A glutamate lies among the leucines, isoleucines and valine of a β-sheet face on the target, a YwpF-like family protein from Bacillaceae. A binder covering this face has to accommodate both that charge and its nonpolar surroundings.

Target sequence: MKTFKLVALQFADKHDKPQPVTLLDGLIINKEDGENHWVLEALLDKEYEVMFQRLMMNKETFKVYATISKKSNDPATLSAVVTHITTIGNRISVLMDGLLTERRTNMSEIVLADLIEKGLSGPQLLTQFRLHLQDKKTTRPSAQ

Starting minibinder, 63 residues: QQQQEEEEEEEEEEFFKTLLQAATRKVPSLAQLIQQGDTSPEIFEQYVKFVRIKRFLKYVLSQ

Modelled complex:
Amino acid sequence: MKTFKLVALQFADKHDKPQPVTLLDGLIINKEDGENHWVLEALLDKEYEVMFQRLMMNKETFKVYATISKKSNDPATLSAVVTHITTIGNRISVLMDGLLTERRTNMSEIVLADLIEKGLSGPQLLTQFRLHLQDKKTTRPSAQ
Amino acid sequence: QQQQEEEEEEEEEEFFKTLLQAATRKVPSLAQLIQQGDTSPEIFEQYVKFVRIKRFLKYVLSQ
Repeated sequence: MKTFKLVALQFADKHDKPQPVTLLDGLIINKEDGENHWVLEALLDKEYEVMFQRLMMNKETFKVYATISKKSNDPATLSAVVTHITTIGNRISVLMDGLLTERRTNMSEIVLADLIEKGLSGPQLLTQFRLHLQDKKTTRPSAQ
Repeated sequence: QQQQEEEEEEEEEEFFKTLLQAATRKVPSLAQLIQQGDTSPEIFEQYVKFVRIKRFLKYVLSQ
């Protein structure tokens, strides 16, 4: 049973676009049960408490993109549910059960599909996709 | 690719050993740290890490 550092976490919005979470620290482990079950722990600022409490109370399943071990790794896609929230000072520690749905998520493919759906083609499509590829090479914390 | 996988396995194994050591380490209670004057941010961060790791491992093992 292997435990990994969870180095980044993003929500998928209703259009599958990644929405970043300001992750202070995190842990993720593969249960190795042959059913793709994982457990995630996220240390977050207390500002996230209302959102995660709502998800937990509703037993709401949500899609996340999780970057494991190194920030340069392609994220995994998981279907997650919040199981516990622990308050520690001005922070929360959130435990989640996850079902792995994609081991290496091609975020560039998601962006490309979105650009095509927005009606971009030819030079405009290429320009916007190239901007995405340049942005992918930089680690960007997204607390907005 | 095989070389990248080897490096990831080594990092994972060291991280797991660190988690096990933290989970088995006794950490003075917050009240004891305050009474001893050890309320530095660094001590609080170690306490936070200990609480998180212990609860995480306890949950995982209870599954």

All structures and binding outcomes described here were computed, not measured in experiments.

The binder's second helix initially made most of the contacts. Its Arg52 formed salt bridges with target Asp25 and Glu41, while its Phe56, Tyr59 and Val60 covered the neighbouring hydrophobic patch. In each round, a script mutated the best design so far, termed the reference. Mutated positions always belong to the binder.

## Round 1: Acidic tail and Arg55

Gln2→Glu + Glu6→Phe + Glu9→Gly + Arg55→Asn altered three residues without steady contacts and an arginine hydrogen-bonded to target Thr86. Predicted affinity was much higher, and this design became the reference. Asn55 kept the hydrogen bond, Phe6 met target Lys2, and binder Glu12 and Phe16 reached target Met1. Engaging the target's N-terminus may have helped, though no mutation was isolated.

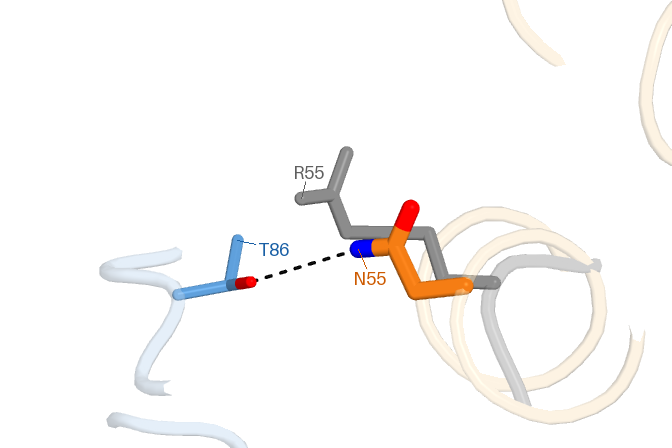
Arg55→Asn beside target Thr86, with the old side chain gray, the new one orange and the target blue. Only one of the repeated predictions is pictured each time, with dashes for its possible hydrogen bonds; a bond that most other predictions lack is treated as absent in the text.

## Round 2: Asparagine at 56

In Gln3→Lys + Gln4→Glu + Glu12→Leu + Phe56→Asn, the first three residues had touched the target's N-terminal strand. Phe56 had rested on target Leu27, Ile28, Ile29, Val39, Glu41 and Leu95. Predicted affinity was much lower, with no reliable placement of the binder. A small amide probably covered this largely nonpolar patch poorly.

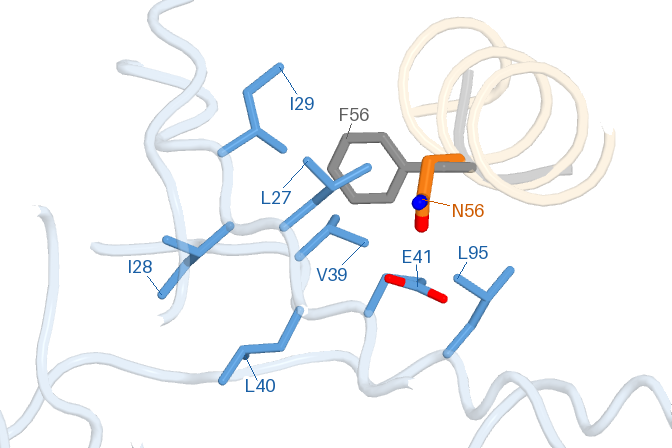
Phe56→Asn overlaid on the reference pose, near target Leu27, Ile29 and Leu95.

## Round 3: Positions 56 and 60

Gln3→Met + Phe56→Val + Val60→Lys + Gln63→Trp replaced the central ring, a valine against target Met1, Ile29 and Val39, and glutamines touching target Phe4 and Lys31. Predicted affinity fell steeply. The binder shifted, Val56 reached only target Glu41, and the other new residues made no lasting contact. Valine, although hydrophobic, was probably too short at 56.

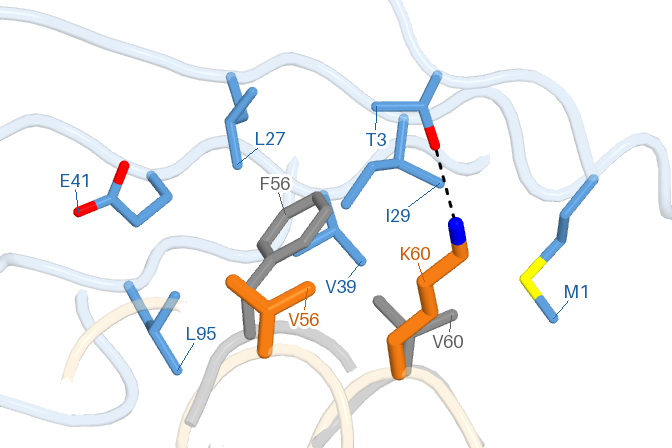
Phe56→Val + Val60→Lys with target Ile29, Val39 and Glu41.

## Round 4: Positions 52 and 56

Glu8→Gln + Glu12→Pro + Arg52→Ile + Phe56→Glu changed a free glutamate, another bonded to the backbone of target Met1, the salt-bridging arginine and the central ring. The variant had far lower predicted affinity and no dependable binding mode. Isoleucine cannot form salt bridges, and Glu56 would likely repel target Glu41.

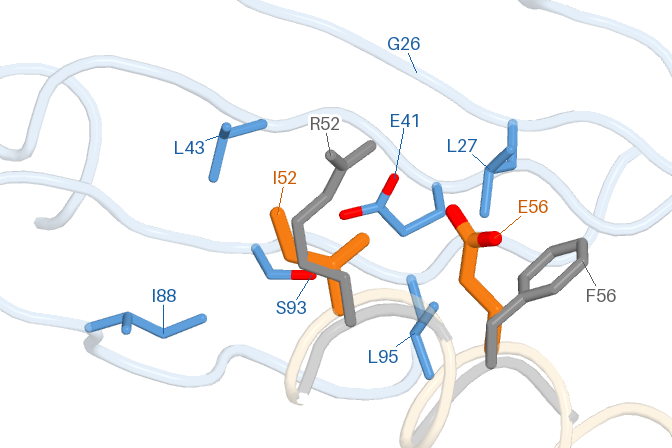
Arg52→Ile + Phe56→Glu overlaid on the reference pose, near target Leu27, Glu41 and Leu43.

## Round 5: Lysine at 56

Besides the central ring, Glu12→Asn + Phe16→Pro + Phe56→Lys + Leu61→Ile affected three residues around target Met1, of which Phe16 also touched target Ile29. Predicted affinity dropped sharply. In a shifted pose, Lys56 touched only target Leu27 and Glu41, and Pro16 lost contact. A positive charge near the glutamate apparently could not replace hydrophobic coverage, although proline may also have disturbed the first helix.

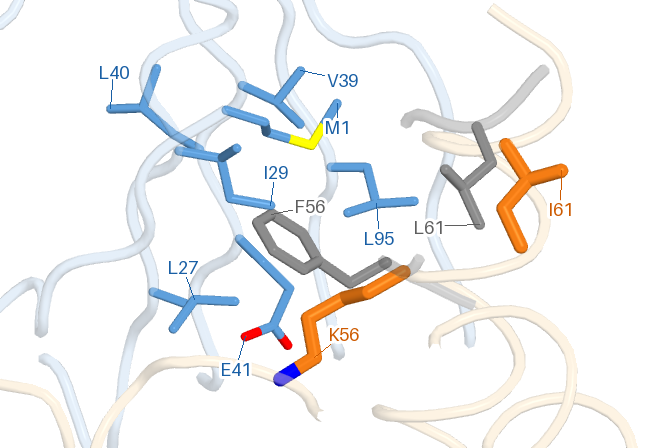
Phe56→Lys + Leu61→Ile with target Met1, Leu27 and Glu41.

## Round 6: Four hydrophobic positions

Phe16→Arg + Val48→Thr + Val60→Lys + Leu61→Phe involved three residues near target Met1, plus Val48, which lay against target Leu43, Ile88 and Arg91. Predicted affinity was far lower, and the complex could not be modelled with confidence. Two charges and a hydroxyl in formerly nonpolar contacts were a plausible cause.

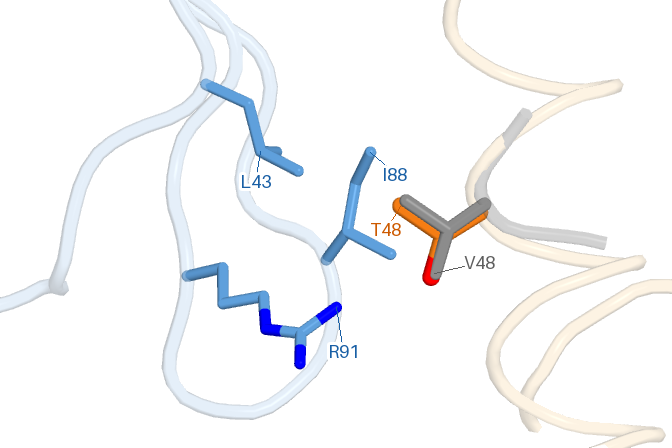
Val48→Thr with target Leu43, Ile88 and Arg91.

## Round 7: Leucine at 56

Val27→Ala + Phe56→Leu + Lys58→Gln combined the central position with two that had no steady target contact. Predicted affinity was lower. Leu56 retained target Leu27, Ile29, Glu41 and Leu95 but lost Ile28 and Val39, while the pose moved and binder Glu12 left target Met1. The loss could not be assigned to leucine alone.

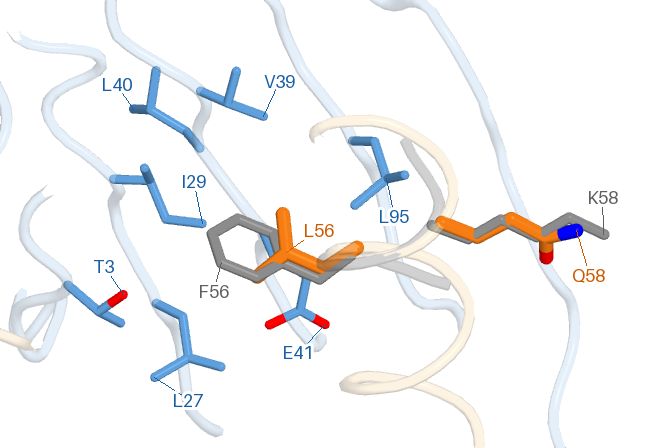
Phe56→Leu + Lys58→Gln with target Leu27, Ile29, Val39 and Leu95.

## Round 8: Positions 52 and 59

Gln3→Glu + Arg52→His + Tyr59→Ile replaced a contact with target Phe4, the bridging arginine, and a tyrosine that covered target Val39, Thr83 and Leu95 and hydrogen-bonded to Asp97. A large fall in predicted affinity followed, leaving the pose uncertain. Histidine is shorter than arginine and mostly neutral, and isoleucine lacks a hydroxyl, so both polar anchors were probably lost.

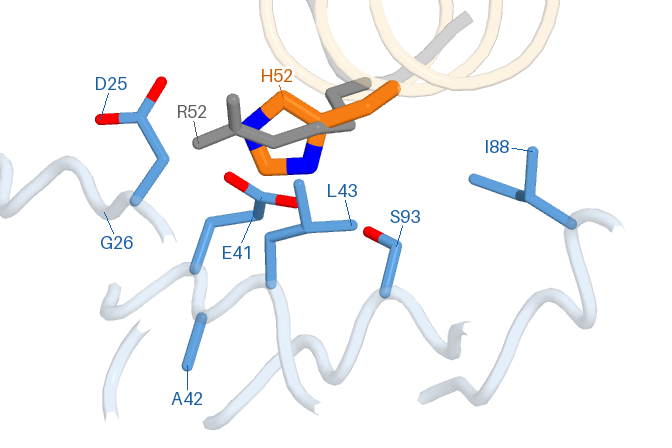
Arg52→His with target Asp25, Glu41 and Leu43.

## Round 9: The aromatic pair

Glu8→Gln + Phe56→Trp + Tyr59→Glu changed a free glutamate and both rings over target Val39 and Leu95. Predicted affinity was much lower, and no credible complex emerged. Tryptophan may have been too bulky, but Glu59 facing target Asp97 could equally explain the result.

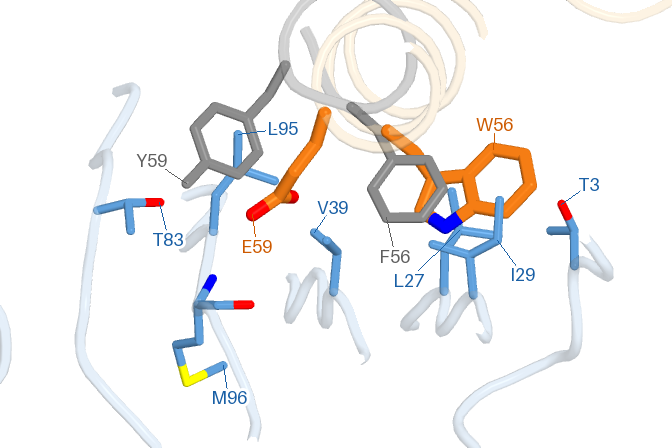
Phe56→Trp + Tyr59→Glu overlaid on the reference pose, near target Leu27, Val39 and Leu95.

## Round 10: The interface rim

In Gln4→Lys + Phe16→Tyr + Phe44→Leu + Gln63→Arg, Gln4 had grazed target Lys2, and Phe44 target Gly89 and Arg91. Phe16 had touched target Met1 and Ile29, and Gln63 target Lys31. Predicted affinity was essentially unchanged, so the reference stood. Tyr16 hydrogen-bonded to target Thr3 and Arg63 formed a salt bridge with target Asp97, while Lys4 and Leu44 lost contact. Exposed polar bonds may have gained little over bonds to water.

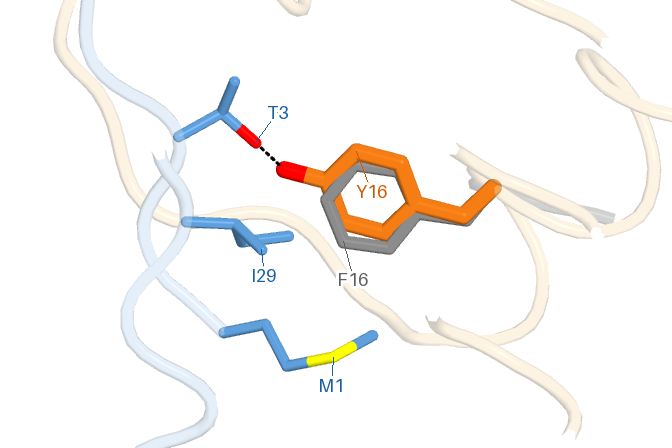
Phe16→Tyr with target Met1, Thr3 and Ile29.

## Round 11: Positions 6, 8 and 60

Phe6→Asp + Glu8→His + Val60→Leu altered the ring on target Lys2, a free glutamate and the valine at the edge of the hydrophobic patch. Predicted affinity declined steeply. Although Asp6 paired with target Lys2 and His8 reached target Lys70, the pose shifted and binder positions 12, 16 and 60 all lost target Met1. The new salt bridge apparently did not compensate.

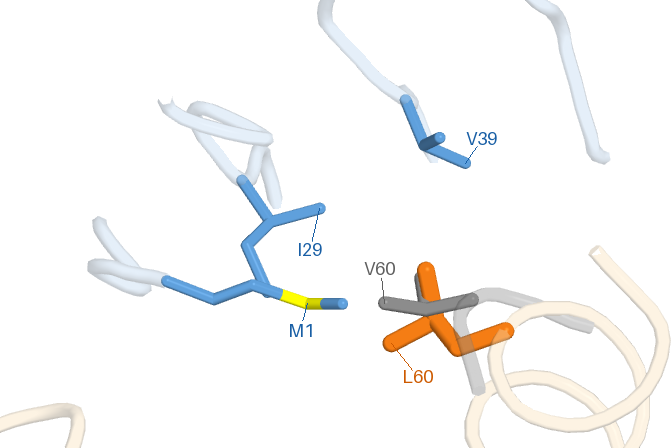
Val60→Leu with target Met1, Ile29 and Val39.

## Round 12: Methionine at 56

Gln4→Glu + Phe44→Tyr + Phe56→Met changed two glancing contacts and the central ring. Predicted affinity stayed about level, and the reference was kept. Met56 reproduced the contacts of phenylalanine, suggesting that this position needed nonpolar reach more than aromaticity. Binder Glu11 took over from Glu12 in bonding to the backbone of target Met1.

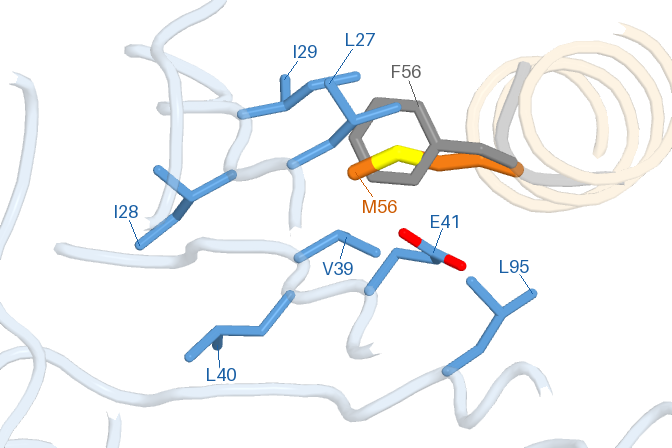
Phe56→Met with target Leu27, Ile29, Val39 and Leu95.

## Round 13: Two valines

Gln4→Glu + Val51→Ala + Val60→Thr affected a marginal glutamine, the valine on target Ile88 and the valine on target Met1, Ile29 and Val39. Predicted affinity was far lower, without a trustworthy pose. Because Glu4 had been tolerated in round 12, the shortened side chain at 51 or the hydroxyl at 60 was the likelier cause.

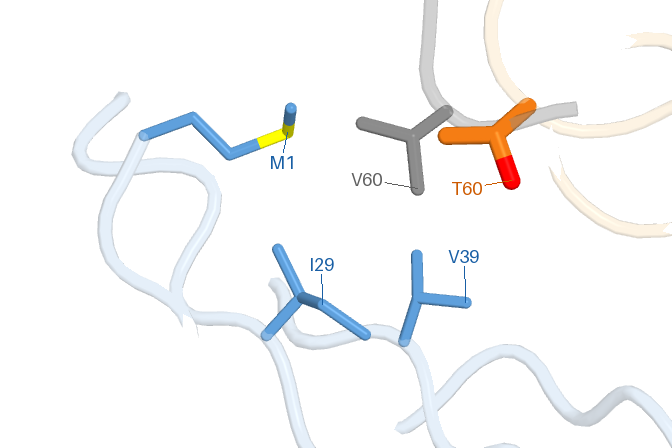
Val60→Thr with target Met1, Ile29 and Val39.

## Round 14: Along the second helix

Val48→Phe + Arg52→Ser + Tyr59→Leu replaced the valine against target Leu43 and Ile88 and the residues bonded to target Asp25, Glu41 and Asp97. The result was much lower predicted affinity and an unresolved binding mode. Neither serine nor leucine could plausibly maintain those bonds, and phenylalanine may have crowded its site.

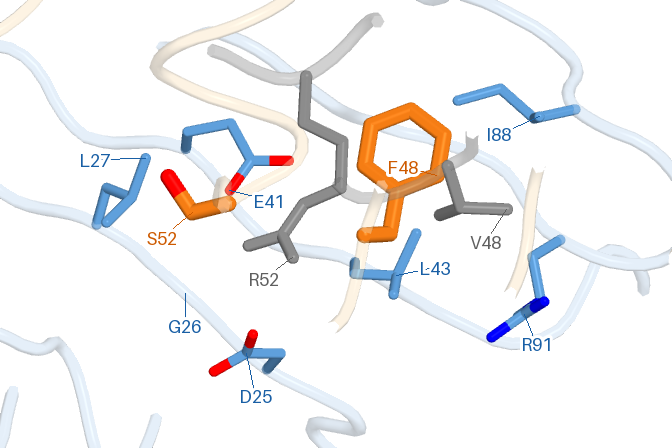
Val48→Phe + Arg52→Ser overlaid on the reference pose, near target Asp25, Glu41 and Ile88.

## Round 15: The first helix

In Phe16→Leu + Thr18→Arg + Ala22→Val, only Phe16 had steadily touched the target, at Met1 and Ile29. Predicted affinity was higher, and the variant became the reference. Leu16 merely brushed target Met1, Thr3 and Ile29, while Arg18 and Val22 stayed clear. Binder Glu13 gained contact with target Met1 as Glu12 lost its hydrogen bond. These contacts did not explain the improvement.

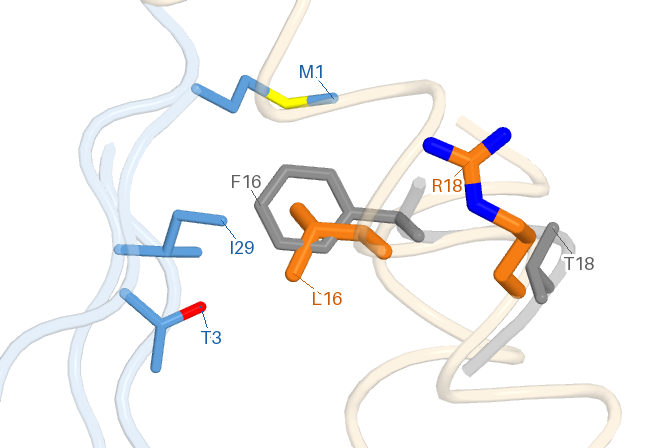
Phe16→Leu + Thr18→Arg with target Met1, Thr3 and Ile29.

## Round 16: Lysine at 52, aspartate at 56

Glu12→Gln + Arg52→Lys + Phe56→Asp + Gln63→Asn changed the central arginine and ring, along with residues touching target Met1, Lys2 and Lys31. Predicted affinity fell far below that of the reference, with no convincing pose. Lysine preserved the charge at 52, but Asp56 would put an acid beside target Glu41, so lysine's own suitability remained unknown.

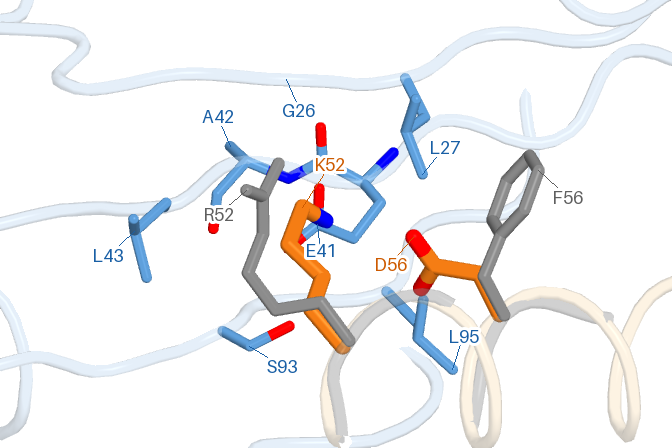
Arg52→Lys + Phe56→Asp overlaid on the reference pose, near target Leu27, Glu41 and Leu95.

## Round 17: Positions 11, 12 and 56

Glu11→Gln + Glu12→Ser + Phe56→Leu replaced a free glutamate, another touching target Met1 and Lys2, and the central ring. Predicted affinity rose, and these mutations were kept. Gln11 formed a backbone hydrogen bond with target Met1 and also bonded to Thr3, while Ser12 made no steady contact. Leu56 held all the ring's contacts except target Ile28, and binder Phe6 settled on target Thr3, Leu27 and Ile29. Given round 7, the gain probably came from the rearranged tail, with leucine tolerated in this setting.

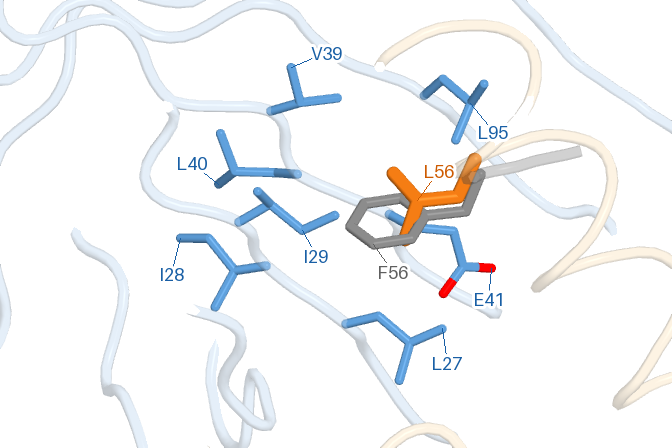
Phe56→Leu with target Leu27, Ile29, Val39 and Leu95.

## Requirements of the site

The best design combined the mutations of rounds 1, 15 and 17, and its predicted affinity was much higher than at the start.

Final sequence: QEQQEFEEGEQSEEFLKRLLQVATRKVPSLAQLIQQGDTSPEIFEQYVKFVRIKNLLKYVLSQ

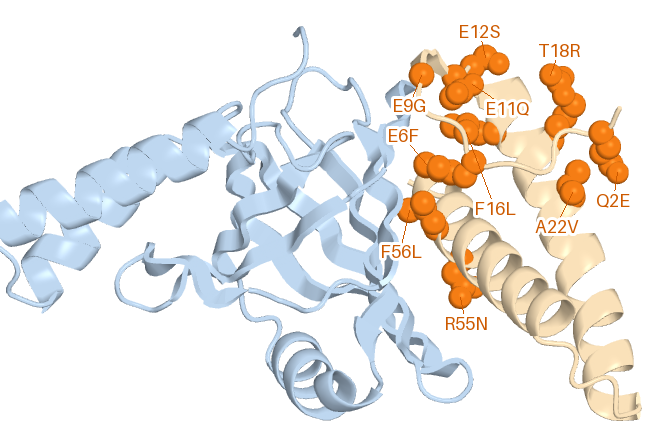
The final complex, with the target pale blue, the binder pale orange and side chains differing from the start as orange spheres.

Since mutations came in groups, preferences at single positions remained inferences. The predictions favored a sizeable hydrophobic side chain at binder position 56 (phenylalanine, methionine or, in some settings, leucine) over target Leu27, Ile29, Val39 and Leu95. They favored Arg52 against target Asp25 and Glu41, Tyr59 bonded to target Asp97, and compact valines at 48 and 51 on target Ile88 and at 60 on target Ile29 and Val39. Asparagine at 55 sufficed for target Thr86. In the final model, binder Gly9 and Gln11 also paired their backbones with target Thr3 and Met1, with binder Phe6 extending the nonpolar cover.

The predictions disfavored designs with a short, polar or charged residue at 56, or with Arg52, Tyr59 or Val60 replaced. Extra polar bonds at the rim brought no predicted net gain.